Q: A tryptophan in a loop marks this site on the target, a helix-turn-helix domain-containing protein. The binder is a nanobody, and both chains are numbered sequentially.

Target: MSKEGAAGVSKTRTSFYRRLYLAHLIATGTDTVVAIMAATGMPRRTAQDTLSALAELDLLCEFEQTPGARHQQGHYRISDWGPINPAWVAAHIDQIRQTLGYP

Starting nanobody: QVQLQESGGGLVQAGGSLRLSCAASGTVGIIPRMGWYRQAPGKEREFVAAIGYLGITDYADSVKGRFTISRDNAKNTVYLQMNSLKPEDTAVYYCAVRALDPETYLTKDYWGQGTQVTVSS

Backbone model:
Amino acid sequence: MSKEGAAGVSKTRTSFYRRLYLAHLIATGTDTVVAIMAATGMPRRTAQDTLSALAELDLLCEFEQTPGARHQQGHYRISDWGPINPAWVAAHIDQIRQTLGYP
Amino acid sequence: QVQLQESGGGLVQAGGSLRLSCAASGTVGIIPRMGWYRQAPGKEREFVAAIGYLGITDYADSVKGRFTISRDNAKNTVYLQMNSLKPEDTAVYYCAVRALDPETYLTKDYWGQGTQVTVSS
């Protein structure tokens, strides 16, 4: 029930915004864990946990393995935005990024 | 609507090199992934290489170390440098582009018409 996080932003808002931001990054081509880490500075565990949590929003994000690669190489793809309005997210992406403190 | 223009195929001796290019045009925004597939006569189309928007590459095991994929985002163009070519690389090579649909914010896949690569022994 805390309304506070870094700079007074609730953990609920921060968690929700992070999921929106990752979905936007994936849709626009930042679509591997390594790429997400490079773009945001977040730890690998955070990137993986956020990816797993997208399904809690009824947002379908699928992992596509690279054909013929041995070690589970692949990338992510948004296949259904569910209840999320991607145009709204794109229009507000700078505000979302700034709220999260990402570069 | 996305149009793809492939070039660079041809006939080459084993051990030689070719460079394929594929330019995407039309109503495209961001192109999250670009890549190459190939199909030899009587076989299924198989993955060769792909590259994401930030330059992260994926290769089929059969071409690693011999082929290099790259892209120029300003020109919406993907390249495949093919070195140390073998007769088994003979195939029609297809450019594949995954483009973001600006109305749905979902991706759609587009395919080129293919360019023939023939490697003689």

What surrounds that tryptophan?

A: Target Trp81 lies between a helical patch including Pro86 and Ala90 and strands carrying Glu64, His75 and Arg77. The site extends to a helix end and loop at Thr28 to Asp31. All structures and outcomes here are model predictions, so experiments might show something different.

Q: What does Pro32→Ala do in the nanobody's CDR1?

A: Predicted affinity rises, making this the working design. Proline touches target Thr28 and Gly29, while alanine keeps only Thr28. A few other contacts also disappear, so the benefit may come from a freer backbone.

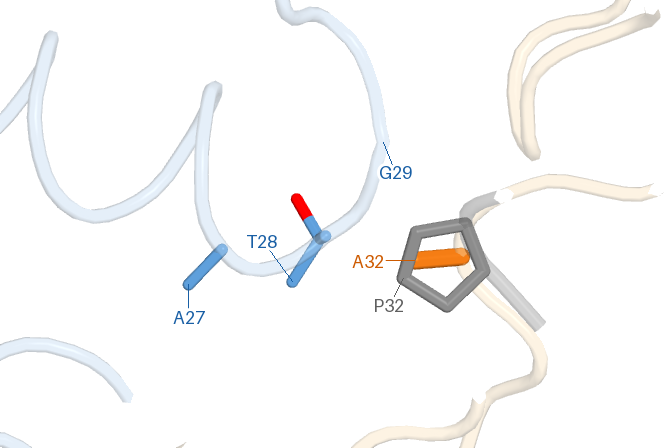
Pro32→Ala near target Thr28 and Gly29, with the old side chain gray, the new one orange and target residues blue. Here and below, any dashes link polar atoms that lie close in one sampled model; some don't hold up in repeat predictions, and the text doesn't count them.

Q: And Arg33→Leu next door?

A: It is predicted to be harmful. Leucine still rests against target His75 but cannot form arginine's salt bridge with target Asp31, the likely cost.

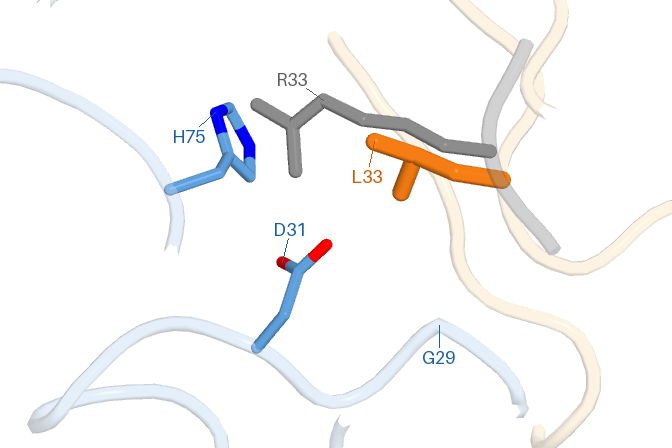
Arg33→Leu near target Asp31 and His75.

Q: What about Ala32→Gln/Tyr105→Leu/Asp109→Tyr?

A: Predicted affinity falls sharply, and no reliable binding arrangement emerges. In the working design's CDR3, Tyr105 lies against target Trp81, Pro86, Ala87 and Ala90, and Asp109 pairs with target Arg77. The variant removes both that ring and that charge, but blame cannot be divided among its substitutions.

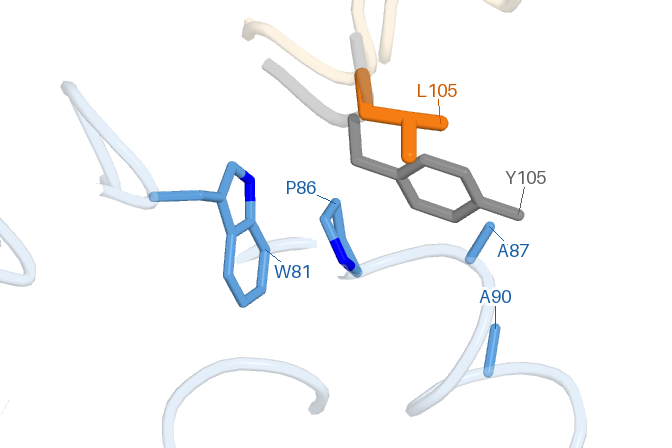
Tyr105→Leu overlaid on the earlier pose, near target Trp81, Pro86, Ala87 and Ala90.

Q: How does Ile56→Leu/Tyr105→Phe fare?

A: It is predicted to be very harmful, leaving the docking uncertain. Ile56 in CDR2 normally meets target Ala35 and Ala38. Leucine changes its branching and phenylalanine removes Tyr105's hydroxyl; either could matter.

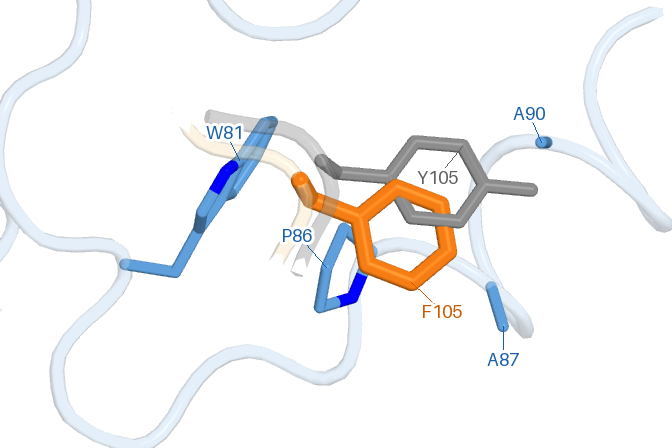
Tyr105→Phe overlaid on the earlier pose, near target Trp81 and Pro86.

Q: And Arg98→Glu/Tyr105→Ile/Asp109→Tyr?

A: Predicted affinity falls steeply, with no dependable pose. Arg98 in CDR3 forms a salt bridge with target Glu64 and a hydrogen bond to target His75. Glutamate could repel Glu64, though the Tyr105 ring and Asp109 charge vanish too.

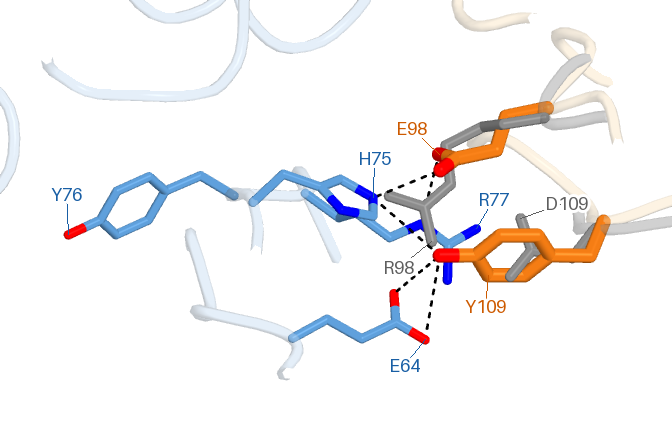
Arg98→Glu/Asp109→Tyr near target Glu64, His75 and Arg77.

Q: What happens with Gly29→Ser/Ala32→Pro/Tyr105→Phe?

A: Predicted affinity falls a long way, and the nanobody docks differently. Phe105 leaves the Trp81 patch for target Gln48 and a backbone hydrogen bond with target Tyr76. Pro32 only grazes target Ala55, and binder position 29 has no steady contact before or after.

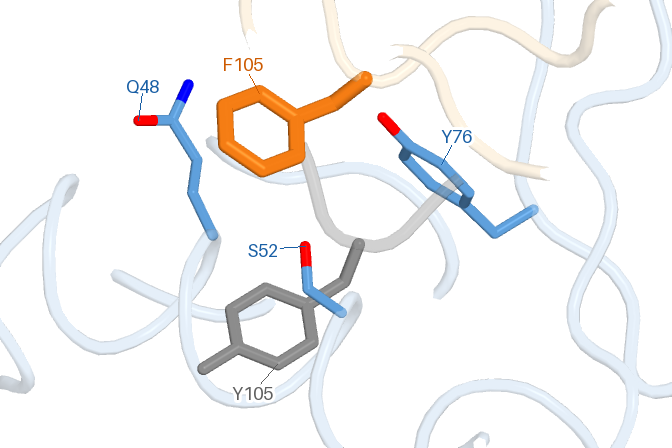
Tyr105→Phe near target Gln48, Ser52 and Tyr76, with the old binder overlaid on the new pose.

Q: And just Ala32→Pro/Tyr105→Phe?

A: This is predicted to be very harmful too, with no trustworthy pose. Restoring proline makes it the starting sequence with only Tyr105's hydroxyl missing, which suggests that group matters. The contacts don't show why, since Tyr105's hydrogen bond with target Trp81 involves backbone.

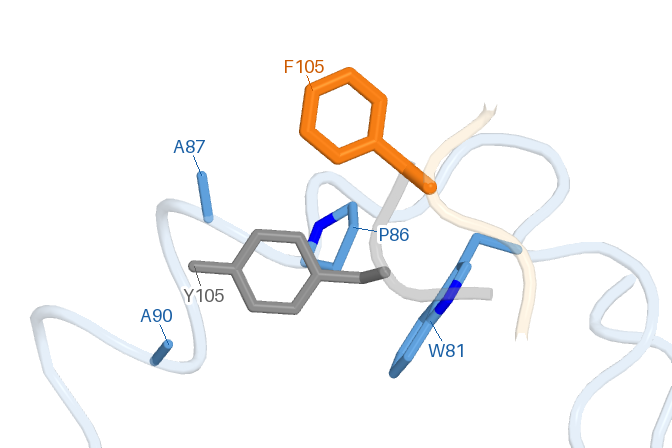
Tyr105→Phe overlaid on the earlier pose, near target Trp81, Pro86, Ala87 and Ala90.

Q: What does Asp109→Gly do alone?

A: Predicted affinity falls heavily, and the pose becomes uncertain. Aspartate sits near the like charge of target Glu64, but its salt bridge with target Arg77 apparently outweighs that. Glycine may also loosen CDR3.

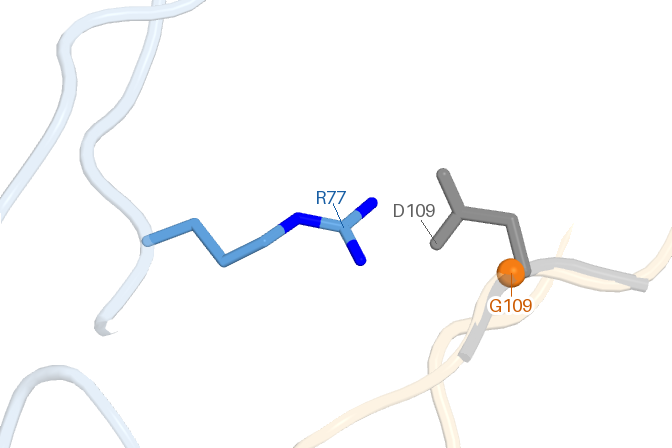
Asp109→Gly overlaid on the earlier pose, near target Arg77.

Q: How about Thr104→Ile in CDR3?

A: The substitution is predicted to be harmful. Both residues merely brush target Trp81 and Pro86, and binder Asp61 even gains a salt bridge with target Arg70. The contacts leave the loss unexplained.

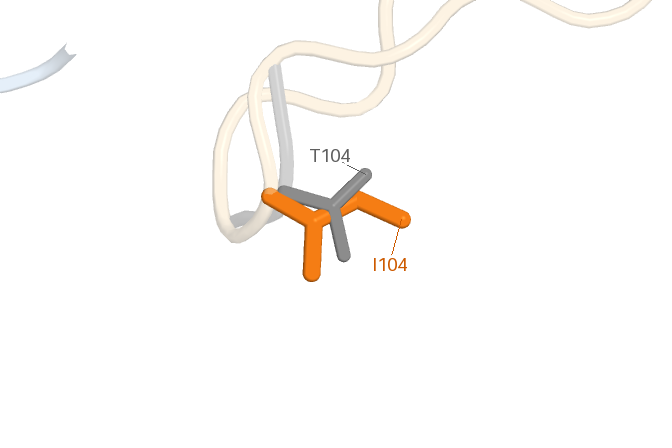
Thr104→Ile, with no target residue close enough to draw.

Q: And Arg98→Ser/Thr104→Phe/Asp109→Ala?

A: Predicted affinity falls drastically, without a credible docking. Serine and alanine cannot form the salt bridges to target Glu64 and Arg77. That is a plausible cause, though the bulky Phe104 could contribute.

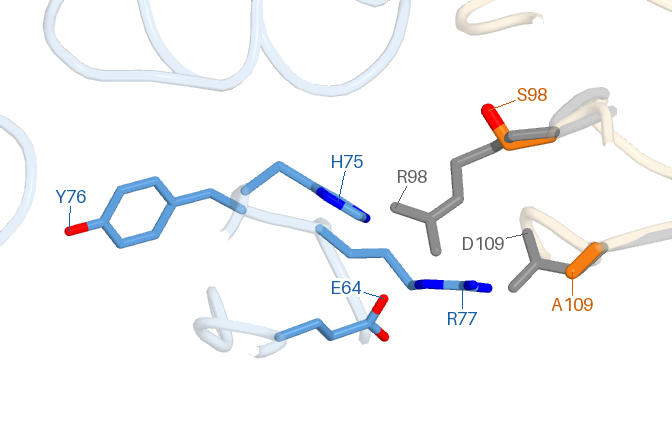
Arg98→Ser/Asp109→Ala overlaid on the earlier pose, near target Glu64, His75 and Arg77.

Q: What about Ala32→Met?

A: On its own it is predicted to be very harmful, and no pose is reliable. Alanine fits against target Thr28, where there is probably too little room for a long side chain.

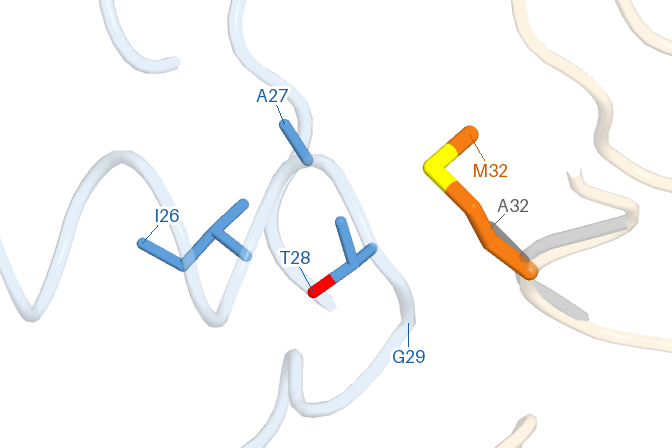
Ala32→Met overlaid on the earlier pose, near target Ala27, Thr28 and Gly29.

Q: And Ala32→Lys/Ile56→Met/Thr104→Tyr?

A: Predicted affinity falls sharply, with the docking unresolved. Lysine may crowd target Thr28 as methionine seems to. However, Ile56's fit against target Ala35 and Ala38 could also suffer, and position 104 grows.

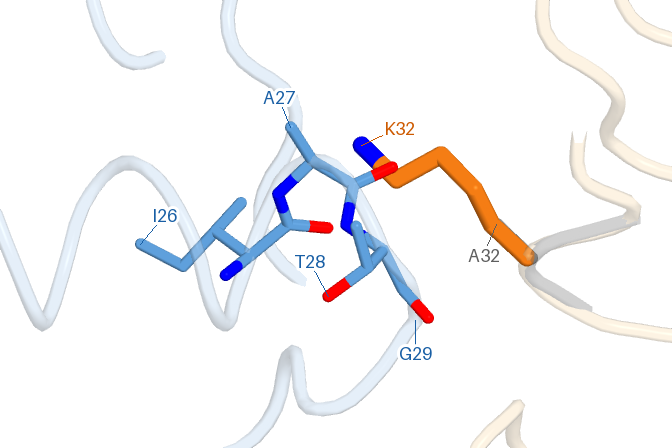
Ala32→Lys overlaid on the earlier pose, near target Ala27, Thr28 and Gly29.

Q: How does Leu54→Arg/Ile56→Val/Thr104→Ser do?

A: The combination is predicted to be harmful. Leu54 in CDR2 hardly reaches target Thr30, whereas arginine lies against it and forms a hydrogen bond. But the shorter Val56 loses target Ala38, and Ala32 loses target Thr28, perhaps outweighing that gain. Ser104 stays peripheral.

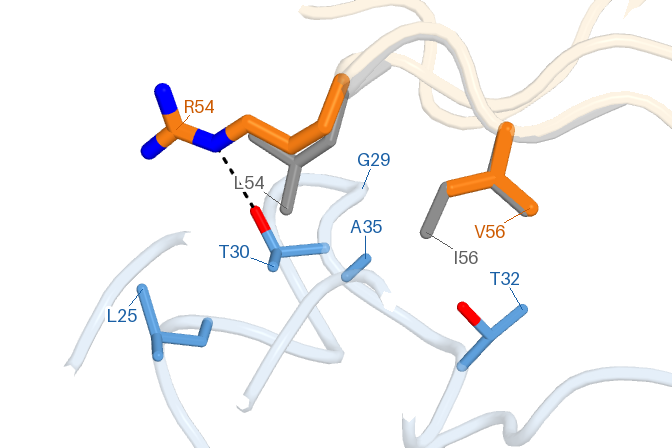
Leu54→Arg/Ile56→Val near target Thr30 and Ala35, with the old binder overlaid on the new pose.

Q: And Val28→Ser/Leu54→Trp?

A: Predicted affinity rises, and this variant becomes the working design. Tryptophan, with its ring NH available as a donor, hydrogen-bonds to target Thr28. Binder Tyr53 adds a backbone-to-backbone bond with that threonine, binder Ile30 touches it, and binder Tyr37 meets target Thr66. Binder position 28 makes no steady contact either way, so tryptophan seems the likelier contributor, though it is not isolated.

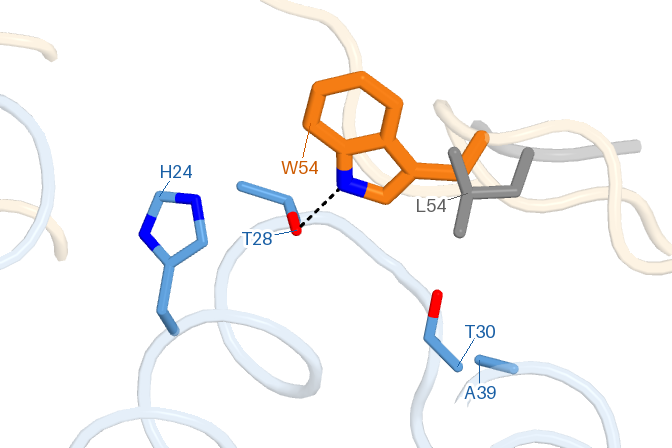
Leu54→Trp near target His24, Thr28, Thr30 and Ala39.

Q: What does Lys108→Tyr do in CDR3?

A: It is predicted to be harmless, with no clear gain, so lysine stays. Both side chains only skim target Arg77. Binder Leu106 loses contact with target Ile78 and Trp81 at little apparent cost.

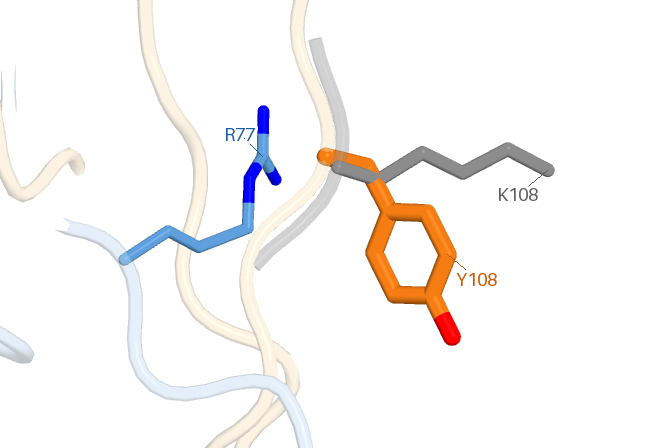
Lys108→Tyr near target Arg77.

Q: And Arg98→Glu/Tyr105→Ile?

A: Predicted affinity falls steeply, with no convincing pose even though Asp109 remains. Reversing the charge facing target Glu64 and removing the ring against target Trp81 could each be responsible.

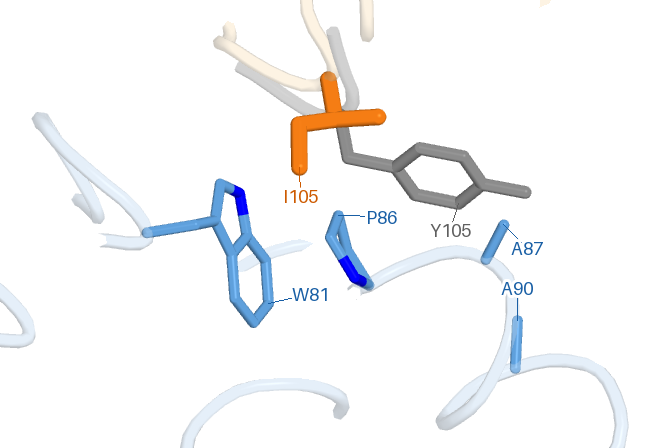
Tyr105→Ile overlaid on the earlier pose, near target Trp81, Pro86, Ala87 and Ala90.

Q: What about Ala32→Thr/Leu100→Met/Glu103→Val?

A: Together they are predicted to be helpful, and all are kept. The pose shifts: position 32 trades target Thr28 for Gly29, and position 100 in CDR3 trades target Ala27 for Thr28. Position 103 has no steady contact before or after. Trp54's hydrogen bond moves to target Thr30, binder Phe47 gains target Pro67, and Tyr53 exchanges its backbone bond for contact with target Gly29. Compact threonine and flexible methionine may suit this seating, but neither can be credited separately.

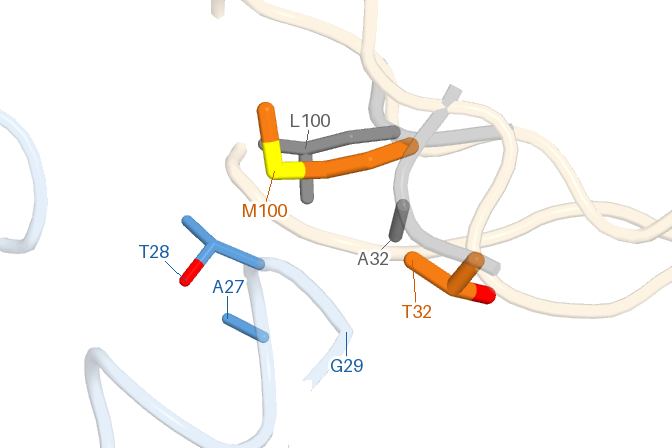
Ala32→Thr/Leu100→Met near target Ala27, Thr28 and Gly29.

Q: Which design is best overall?

A: That variant, whose predicted affinity is far above the start's and whose modelled interface is confident. It carries Val28→Ser/Pro32→Thr/Leu54→Trp/Leu100→Met/Glu103→Val.

Final nanobody: QVQLQESGGGLVQAGGSLRLSCAASGTSGIITRMGWYRQAPGKEREFVAAIGYWGITDYADSVKGRFTISRDNAKNTVYLQMNSLKPEDTAVYYCAVRAMDPVTYLTKDYWGQGTQVTVSS

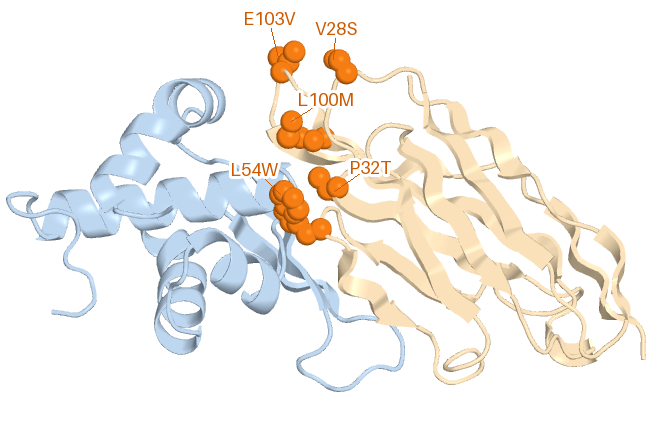
The final complex, with the target pale blue, the binder pale orange and side chains that differ from the start as orange spheres.

Q: What does this target want from a binder?

A: The predictions favor tyrosine at binder position 105, against target Trp81, Pro86 and Ala90, with Leu106 packed alongside and Thr107 hydrogen-bonded to target Arg77. They favor arginine at 33 for target Asp31 and probably at 98 for target Glu64, although Arg98 never changes alone. Asp109 is worth keeping, even though its salt bridge with Arg77 is not among the final contacts.

Along target Thr28 to Thr30, they favor a compact residue at binder position 32, in combination with a hydrogen-bonding tryptophan at 54 and methionine at 100. Ile56 covers target Val34 and Ala35, while binder Phe47 and Asp58 hold target Thr66. The changes to avoid are long side chains at 32, loss of the charges at 33, 98 or 109, isoleucine at 104, and replacement of Tyr105, even by phenylalanine.